# Editing a minibinder against an AB hydrolase-1 domain-containing protein

The target is an AB hydrolase-1 domain-containing protein from Tissierella sp. P1.

Target sequence: MANDIYLLLERLNVECCHIVGSSMGAEIGLSLAASHPELVLSLICEGALYNEFGEYGLFNGTEEEIEHKKEVMRTVLAEREERVFKTKEEYIEEQRVELIQQGLWNEYFLAFFEHNLQQMQNGNFTYCYLNHVRTEYIQKYWDVKFEQYYKKVKCPILFLPSEEEWKDERIRSSLSAFTGLLNTYEIEHIENSIHAYVWMQLPLTAGEVAKKFISKHDE

Starting binder: GKEEYEKLLQEKLQKAFAYVAKKGAKDFLLIVVPPKEPVEPTEAVFPFKVDGERPVNIVILVSDLLQ

Computed backbone of the complex, before any changes:
């Protein structure tokens, strides 16, 4: 993944750049900054990028204890419901009502939700990314050891954990342990932000935060 | 100057956020290429899929590729 992006940038004669990554994009951005530290001037990561298990993880224990916890979590993931909607409007209105109550609804969310669904053969609608696809990603994430990347990164990193992530003391602890491996970092959280939605919720604020960090490290 | 660059950068970042929203995916990677000298910025968008099932949108904001 990161290697493909490196090859693309090489073909474009890009000698250095800044990276802004959201969720999985932040994981890829971190991998690129770790494997090609001379390329990346600064990195902005939306999401905490913490280990789920092991050293620096939210849970550490014996291999047996970790595997037991994974088994319990697999059961929970298998029980998740695939939502089905008769019309797109039904889904969008449900999301719109919730976001309006928070004062966060805007055209970015309308566009996002209109494209977040796929039509089934019976004419009903469901999510573009089904439960088994999301579950596969989550299970792969359990095995990631982010310290292997952090110890190689040389550029400044701005972490933008969501407010919901920042409220979790375990996530704050994991991220704090990783910052000890970094030369330069900043952590900001944007009030009322939801993981991976911050760019749609508060585009002006997020744009200003990103611009300021990029401009600070632009050389 | 720097003020003009920063204003344009912020505008381009916001446009990239809108583009990602329109694709129905929350995962993205923006690559911002700094100017080496005053040039008109450009942008290129490359859809990119991870594992074929998890799309990640790659948006490149460049200002010096027009040289």
């Amino acid at each position: 993944m990161a290697n493909d992006i490196y090859l693309l940038l090489e073909r474009l004669n890009v000698e250095c750049c800044h990276i802004v990554g959201s969720s999985m994009g932040a994981e890829i951005g971190l991998s690129l900054a770790a494997s090609h530290p001379e390329l990346v001037l600064s990195l902005i990561c939306e999401g905490a990028l913490y280990n789920e298990f092991g050293e620096y993880g939210l849970f550490n224990g014996t291999e047996e204890e970790i595997e037991h916890k994974k088994e319990v979590m697999r059961t929970v993931l298998a029980e998740r419901e695939e939502r089905v909607f008769k019309t797109k409007e039904e889904y969008i209105e449900e999301q719109r009502v919730e976001l309006i109550q928070q004062g966060l609804w805007n055209e970015y969310f309308l566009a996002f939700f209109e494209h977040n669904l796929q039509q089934m053969q019976n004419g009903n609608f469901t999510y573009c990314y089904l439960n088994h696809v999301r579950t596969e990603y989550i299970q792969k994430y359990w095995d990631v050891k982010f310290e292997q990347y952090y110890k190689k990164v040389k550029c400044p990193i701005l972490f933008l954990p969501s407010e919901e992530e920042w409220k979790d003391e375990r996530i704050r602890s994991s991220l704090s342990a990783f910052t000890g491996l970094l030369n330069t970092y900043e952590i900001e959280h944007i009030e009322n932000s939801i993981h991976a939605y911050v760019w749609m919720q508060l585009p002006l604020t997020a744009g200003e935060v990103a611009k300021k960090f990029i401009s600070k490290h632009d050389e | 100057g720097k003020e003009e660059y920063e204003k344009l950068l912020q505008e381009k970042l916001q446009k990239a956020f809108a583009y990602v929203a329109k694709k129905g995916a929350k995962d993205f990677l923006l690559i911002v290429v700094p100017p080496k000298e005053p040039v008109e910025p450009t942008e290129a968008v490359f859809p990119f899929k991870v594992d074929g099932e998890r799309p990640v949108n790659i948006v490149i904001l460049v200002s010096d590729l027009l040289q």

All structures and binding effects here, however plausible, are computed predictions rather than measurements.

## Trial 1: F17R + F28Y

The binder's helical Phe17 rests against target Trp199, Pro203, Ala206 and Gly207. Its Phe28, on the first strand, pairs backbones with target Ser22 and touches Trp199. True or false: F17R + F28Y binds less tightly than the starting design.

Prediction: True, by a wide margin, so the starting design stays. No reliable pose emerges. Arginine brings charge to a nonpolar patch and tyrosine adds a hydroxyl near Trp199; either could be costly.

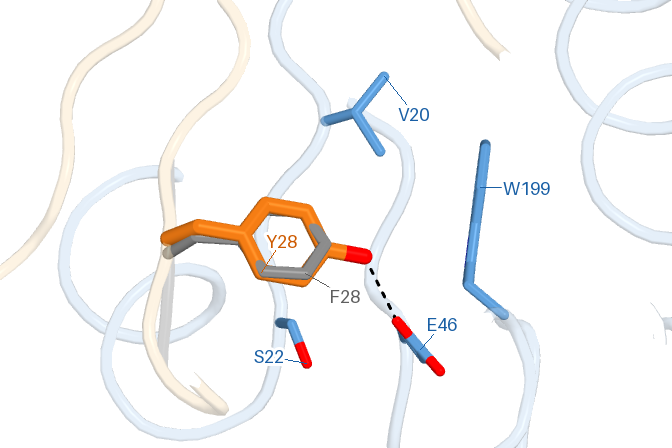
F28Y near target Val20, Ser22, Glu46 and Trp199, with the old side chain gray, the new one orange and target residues blue. These views use one predicted model apiece and draw its polar contacts as dashes; a bond that most other predictions lack is treated as absent in the text.

## Trial 2: E6Q + G24T

Binder Glu6 lies against target Lys211 and Ser215, while loop residue Gly24 grazes target Phe112, His115 and Asn116. Would you call E6Q + G24T a gain or a loss for binding?

Prediction: Seemingly a large loss. The pose shifts, Gln6 only brushes its partners, and Thr24 only brushes Phe112. Removing a negative charge near Lys211 may hurt, as may restricting a flexible glycine.

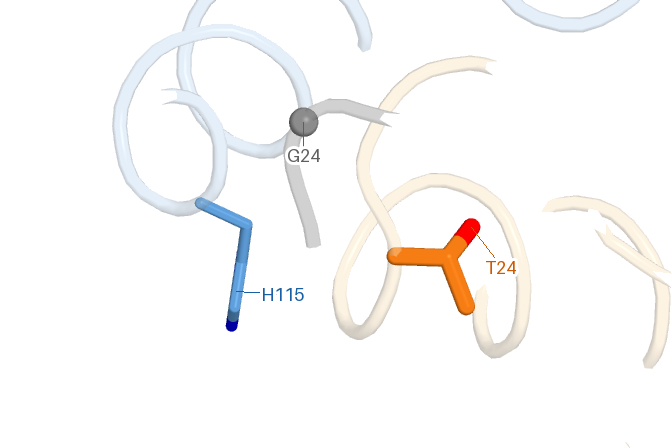
G24T near target His115, with the old binder laid onto the new pose.

## Trial 3: Q10N + L13W + A21I

On the binder's helix, Gln10 touches target Gly207 and Glu208 and hydrogen-bonds to Lys211. Leu13 meets target Ala210 and Lys211, and Ala21 meets target Tyr108 and Met200. Would you expect Q10N + L13W + A21I to help engagement?

Prediction: No, it should hinder it. Asn10 hydrogen-bonds to Glu208 and Lys211, Trp13 also reaches target Ile214, and Ile21 adds target Phe112 and Trp199. However, binder Tyr5 loses its hydrogen bond to target Asp218, and binder Glu6 loses its packing. The extra bulk may unseat the start of the helix.

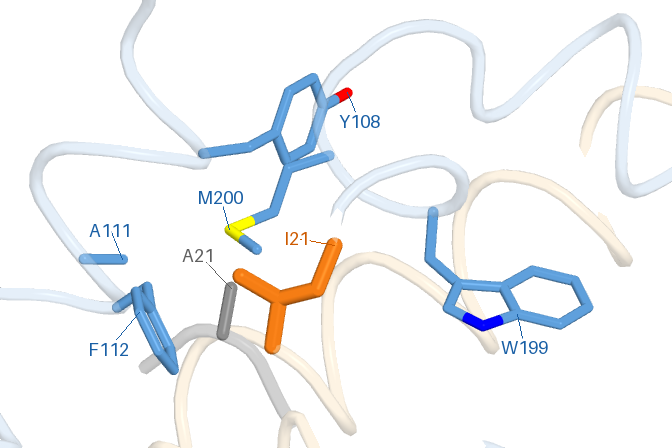
A21I among target Tyr108, Ala111, Phe112, Trp199 and Met200.

## Trial 4: K23S + I31E

Binder Lys23 skims target His115, while Ile31, on the first strand, nestles against target Leu9 and Cys17. True or false: K23S + I31E binds less tightly than the best design so far.

Prediction: True, much less tightly. The binder finds no convincing placement. Glu31 is the likelier cause, since burying a carboxylate against nonpolar side chains is expensive.

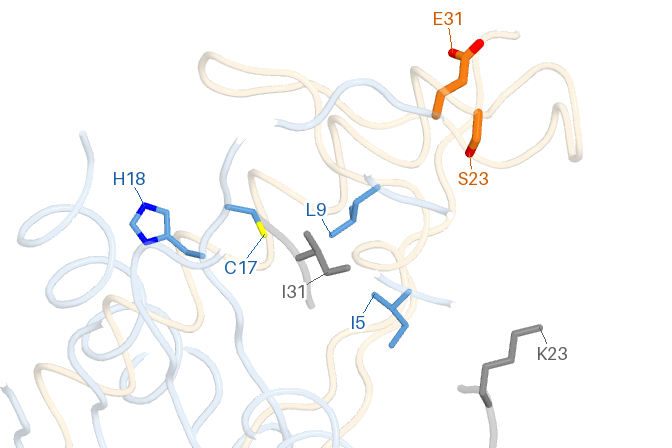
I31E and K23S laid onto the earlier pose, with target Ile5, Leu9, Cys17 and His18.

## Trial 5: L9N + A18D + F28H

Binder Leu9 contacts target Lys211 and Ile214, Ala18 contacts target Tyr108, and Phe28 lies against target Ser22 and Trp199. In your view, is L9N + A18D + F28H a gain or a loss?

Prediction: Seemingly a heavy loss, with the pose left uncertain. Each edit makes a nonpolar contact more polar, probably weakening the drive to bury these surfaces.

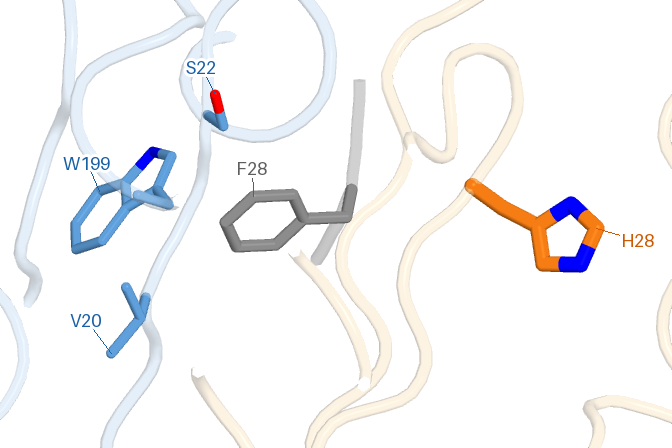
F28H laid onto the earlier pose, near target Val20, Ser22 and Trp199.

## Trial 6: F17L + V33M

Binder Phe17 covers the target patch around Trp199 and Pro203, and Val33, on the first strand, touches target Val14. Would you expect F17L + V33M to help the binder engage?

Prediction: No, it should hinder engagement severely. No dependable complex appears, although both replacements are hydrophobic. Leucine may fill the patch less well than a flat ring, but Met33 could also contribute.

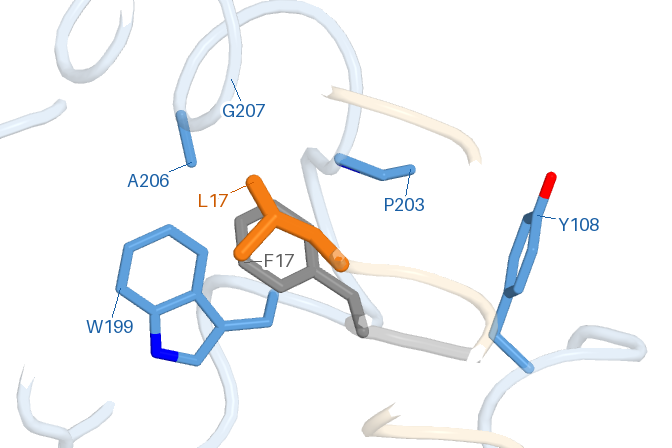
F17L beside target Tyr108, Trp199, Pro203, Ala206 and Gly207.

## Trial 7: D27E + L29G

The binder's loop residue Asp27 hydrogen-bonds to target Ser23 and the backbone of Met24. Binder Leu29 sits among target Ile5, Ile19 and Ile28. True or false: D27E + L29G binds less tightly than the best design so far.

Prediction: True, far less tightly, and without a trustworthy pose. Glutamate may overshoot aspartate's hydrogen bonds, while glycine removes hydrophobic packing and probably loosens the strand.

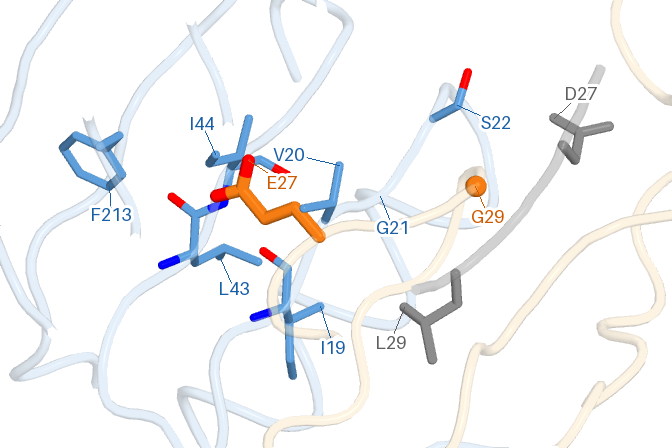
D27E and L29G laid onto the earlier pose, with target residues including Ile19, Val20, Gly21 and Ser22.

## Trial 8: L30I + V32F

Binder Leu30 and Val32 pair backbones with target Val20 and His18, respectively, and Leu30 also leans on Val20. Would you judge L30I + V32F a gain or a loss?

Prediction: Seemingly a gain, and this becomes the best design so far. Both backbone pairings persist. Ile30 gives up packing against Val20, but Phe32 reaches target Ile214. The ring may fill spare hydrophobic space while the beta-branched isoleucine steadies the strand; their shares cannot be separated.

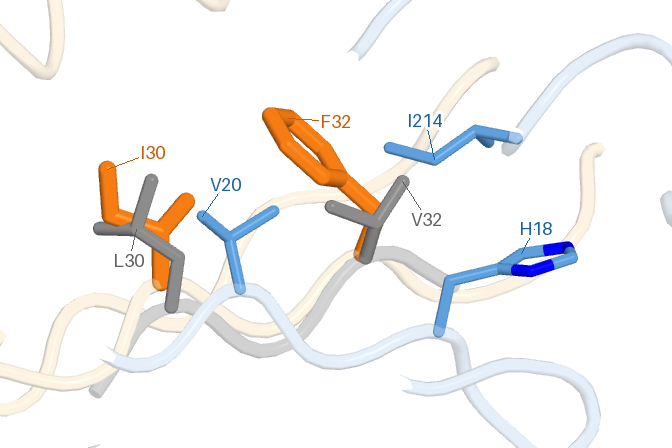
V32F and L30I with target His18, Val20 and Ile214.

## Trial 9: K2Q + F28K + P35K

Binder Lys2 and Pro35 make glancing contact with target Ser215 and Asp218, respectively, whereas Phe28 sits against target Ser22 and Trp199. Would you expect K2Q + F28K + P35K to help?

Prediction: No, it should hinder binding greatly. The pose is unresolved. Lys28 is the main suspect, since it replaces a ring beside Trp199 with a flexible, charged chain.

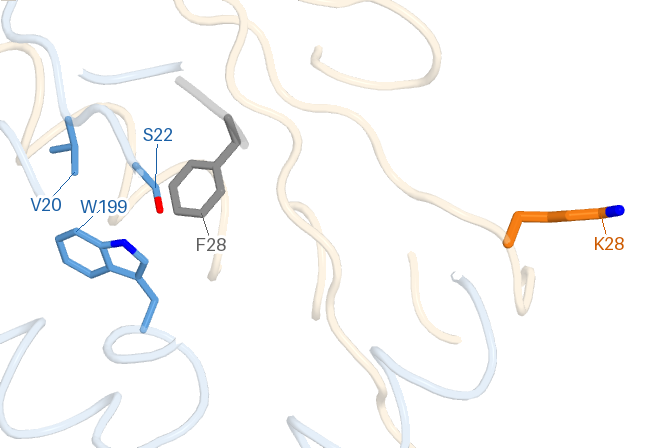
F28K laid onto the earlier pose, near target Val20, Ser22 and Trp199.

## Trial 10: Y5F + V33K + P35A

Binder Tyr5 rests on target Ser215 and Asp218, hydrogen-bonding to the latter. Val33 touches target Val14, and Pro35 grazes Asp218. True or false: Y5F + V33K + P35A binds less tightly than the best design so far.

Prediction: False; it binds much more tightly and becomes the best design so far. Phe5 keeps the packing without the hydroxyl, Lys33 still touches Val14, and Ala35 has no lasting target contact. Binder Gln67 now hydrogen-bonds to Asp218, though some contacts elsewhere disappear. Removing proline may relax the strand's end, but the contacts do not explain so large a gain.

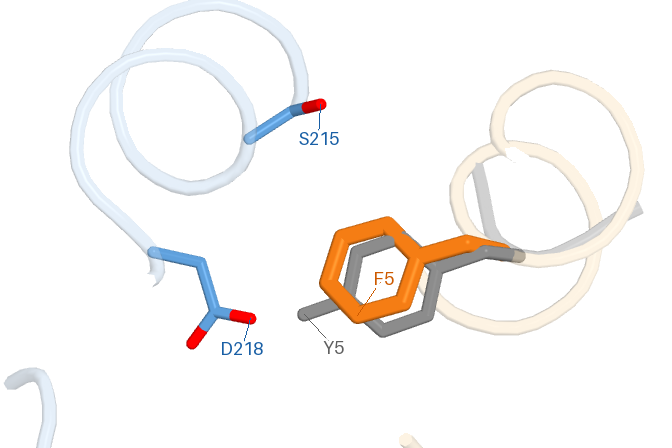
Y5F beside target Ser215 and Asp218.

## Trial 11: L9M + Q14E + F28Y

Binder Leu9 meets target Lys211 and Ile214. Gln14 touches target Leu204 and hydrogen-bonds to the backbone of Pro203, while Phe28 adjoins target Ser22 and Trp199. Is L9M + Q14E + F28Y a gain or a loss, in your view?

Prediction: Seemingly a large loss. Met9 and Tyr28 keep the old contacts, and Tyr28 adds a hydrogen bond to Trp199. Glu14 loses Pro203, plausibly because a carboxylate cannot donate a hydrogen bond to a backbone carbonyl. Binder Phe46 also leaves target Ile5 and Leu8. Since a pose survives with Tyr28, Arg17 looks the likelier disruptor in trial 1.

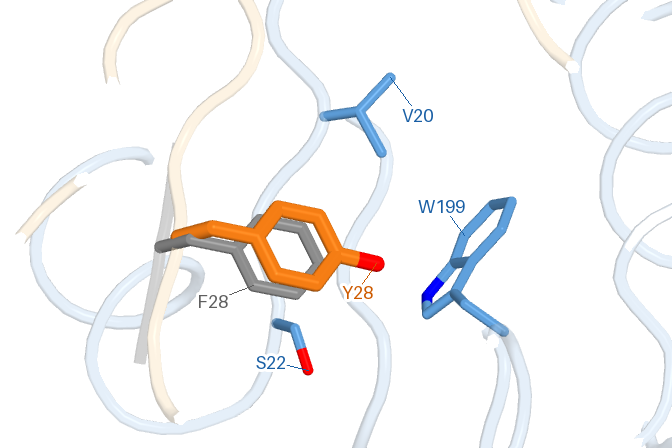
F28Y with target Val20, Ser22 and Trp199.

## Trial 12: K26H + F46P + F48L

Binder Lys26 lies against target Phe112, Ala196 and Tyr197, close to the like charge of Arg134. On the binder's second strand, Phe46 covers target Asp4, Ile5 and Leu8, and Phe48 covers target Met1 and Met24. Would you expect K26H + F46P + F48L to help?

Prediction: No, it should hinder engagement badly. No clear pose remains. Any relief of charge repulsion is probably outweighed by losing both phenyl rings and putting proline into a strand.

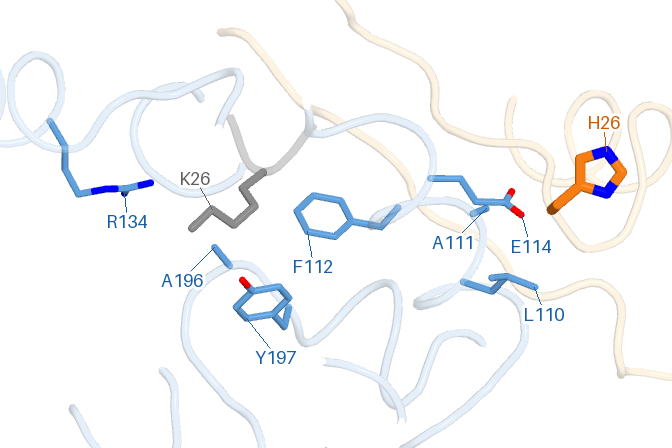
K26H laid onto the earlier pose, with target residues including Phe112, Arg134, Ala196 and Tyr197.

## Trial 13: Q10L + F32R

Binder Gln10 touches target Gly207, while Phe32 pairs backbones with target His18 and reaches Ile214. True or false: Q10L + F32R binds less tightly than the best design so far.

Prediction: True, by a long way, with no credible placement. Arginine probably suits the hydrophobic space by Ile214 poorly, consistent with trial 8, though Leu10 may share the blame.

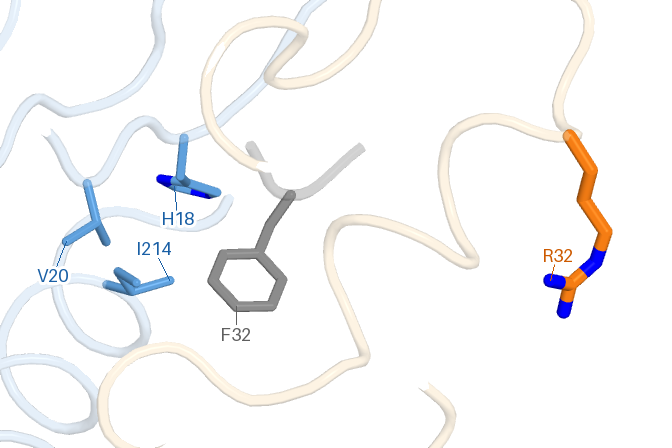
F32R laid onto the earlier pose, near target His18, Val20 and Ile214.

## Trial 14: F17Y + A21E + R54M

Binder Phe17 occupies the target's Trp199 patch. Ala21 touches target Met200 and makes a backbone hydrogen bond with Phe112, and loop residue Arg54 hydrogen-bonds to target Gln118. Would you call F17Y + A21E + R54M a gain or a loss?

Prediction: Seemingly a steep loss, leaving the pose in doubt. A hydroxyl and a carboxylate on this largely nonpolar face may be hard to bury, and methionine cannot replace arginine's hydrogen bond.

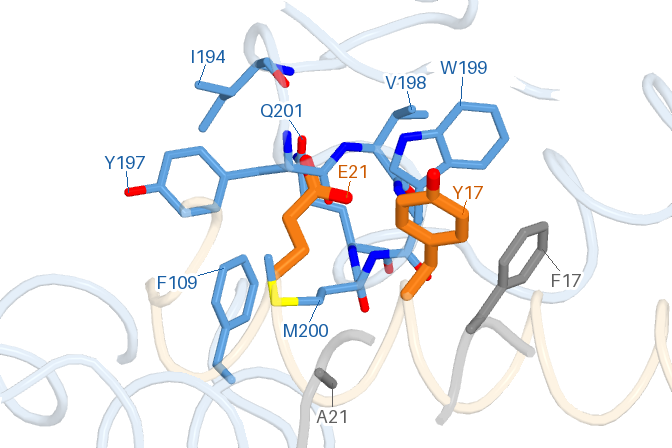
F17Y and A21E laid onto the earlier pose, with target residues including Phe109, Tyr197, Trp199 and Met200.

## Trial 15: L9D + A21W + D27I

Binder Leu9 adjoins target Lys211 and Ile214, Ala21 sits by target Met200, and Asp27 hydrogen-bonds to target Ser23 and Met24. Would you expect L9D + A21W + D27I to help?

Prediction: No, it should hinder binding sharply. No settled pose results. Asp9 puts charge beside Ile214, Trp21 may crowd its site, and Ile27 cannot make aspartate's side-chain hydrogen bonds.

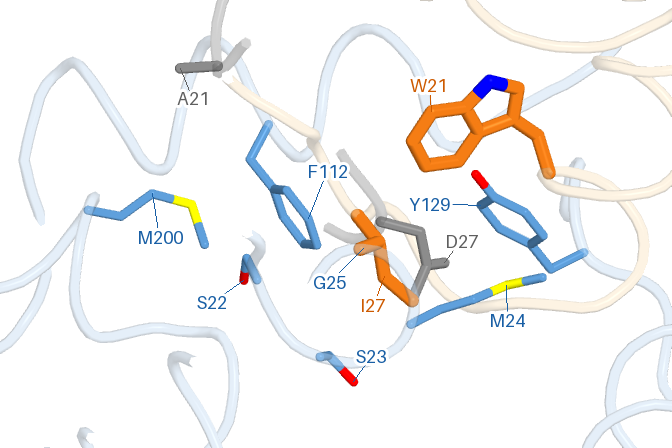
D27I and A21W with target residues including Ser23, Met24, Phe112 and Met200.

## What this target wants from a binder

The best design overall comes from trial 10 and carries Y5F + L30I + V32F + V33K + P35A. It has a confidently modelled interface and is predicted to bind far better than the start.

Final binder: GKEEFEKLLQEKLQKAFAYVAKKGAKDFLIIFKPAKEPVEPTEAVFPFKVDGERPVNIVILVSDLLQ

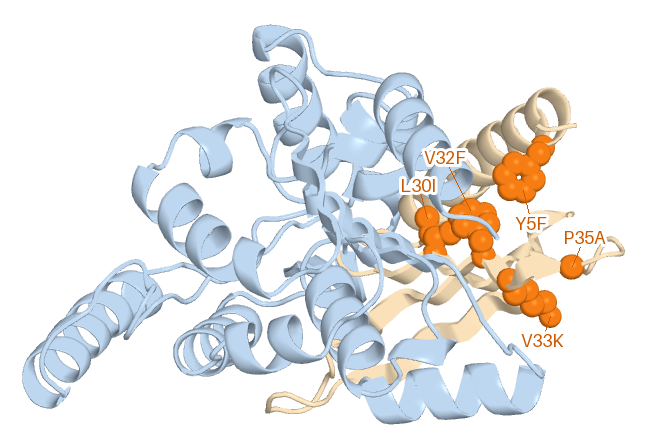
The final complex, with the target pale blue, the binder pale orange and side chains that differ from the start as orange spheres.

Every trial combines edits, so preferences at single positions are inferences. The predictions favor a binder strand that pairs with target His18, Val20 and Ser22. Along it, they favor phenylalanine at 28 and 32, facing target Trp199 and Ile214, and branched hydrophobic side chains at 29 to 31. Just before the strand, the binder's short Asp27 suits target Ser23 and the Met24 backbone.

On the binder's helix, they favor Phe17 against target Trp199 and Pro203, leucine at 9 and 13, a small residue at 21, and a hydrogen-bond donor such as glutamine at 14. Binder Phe46 and Phe48 cover the target's hydrophobic N-terminal region. There appears to be more freedom at the edges, where the binder accepts Phe5, Lys33 and Ala35.

The predictions argue against charge in the hydrophobic contacts, glycine or proline in place of packed strand residues, and extra bulk at binder position 21. Added contacts alone do not ensure better predicted binding, especially when others are lost elsewhere.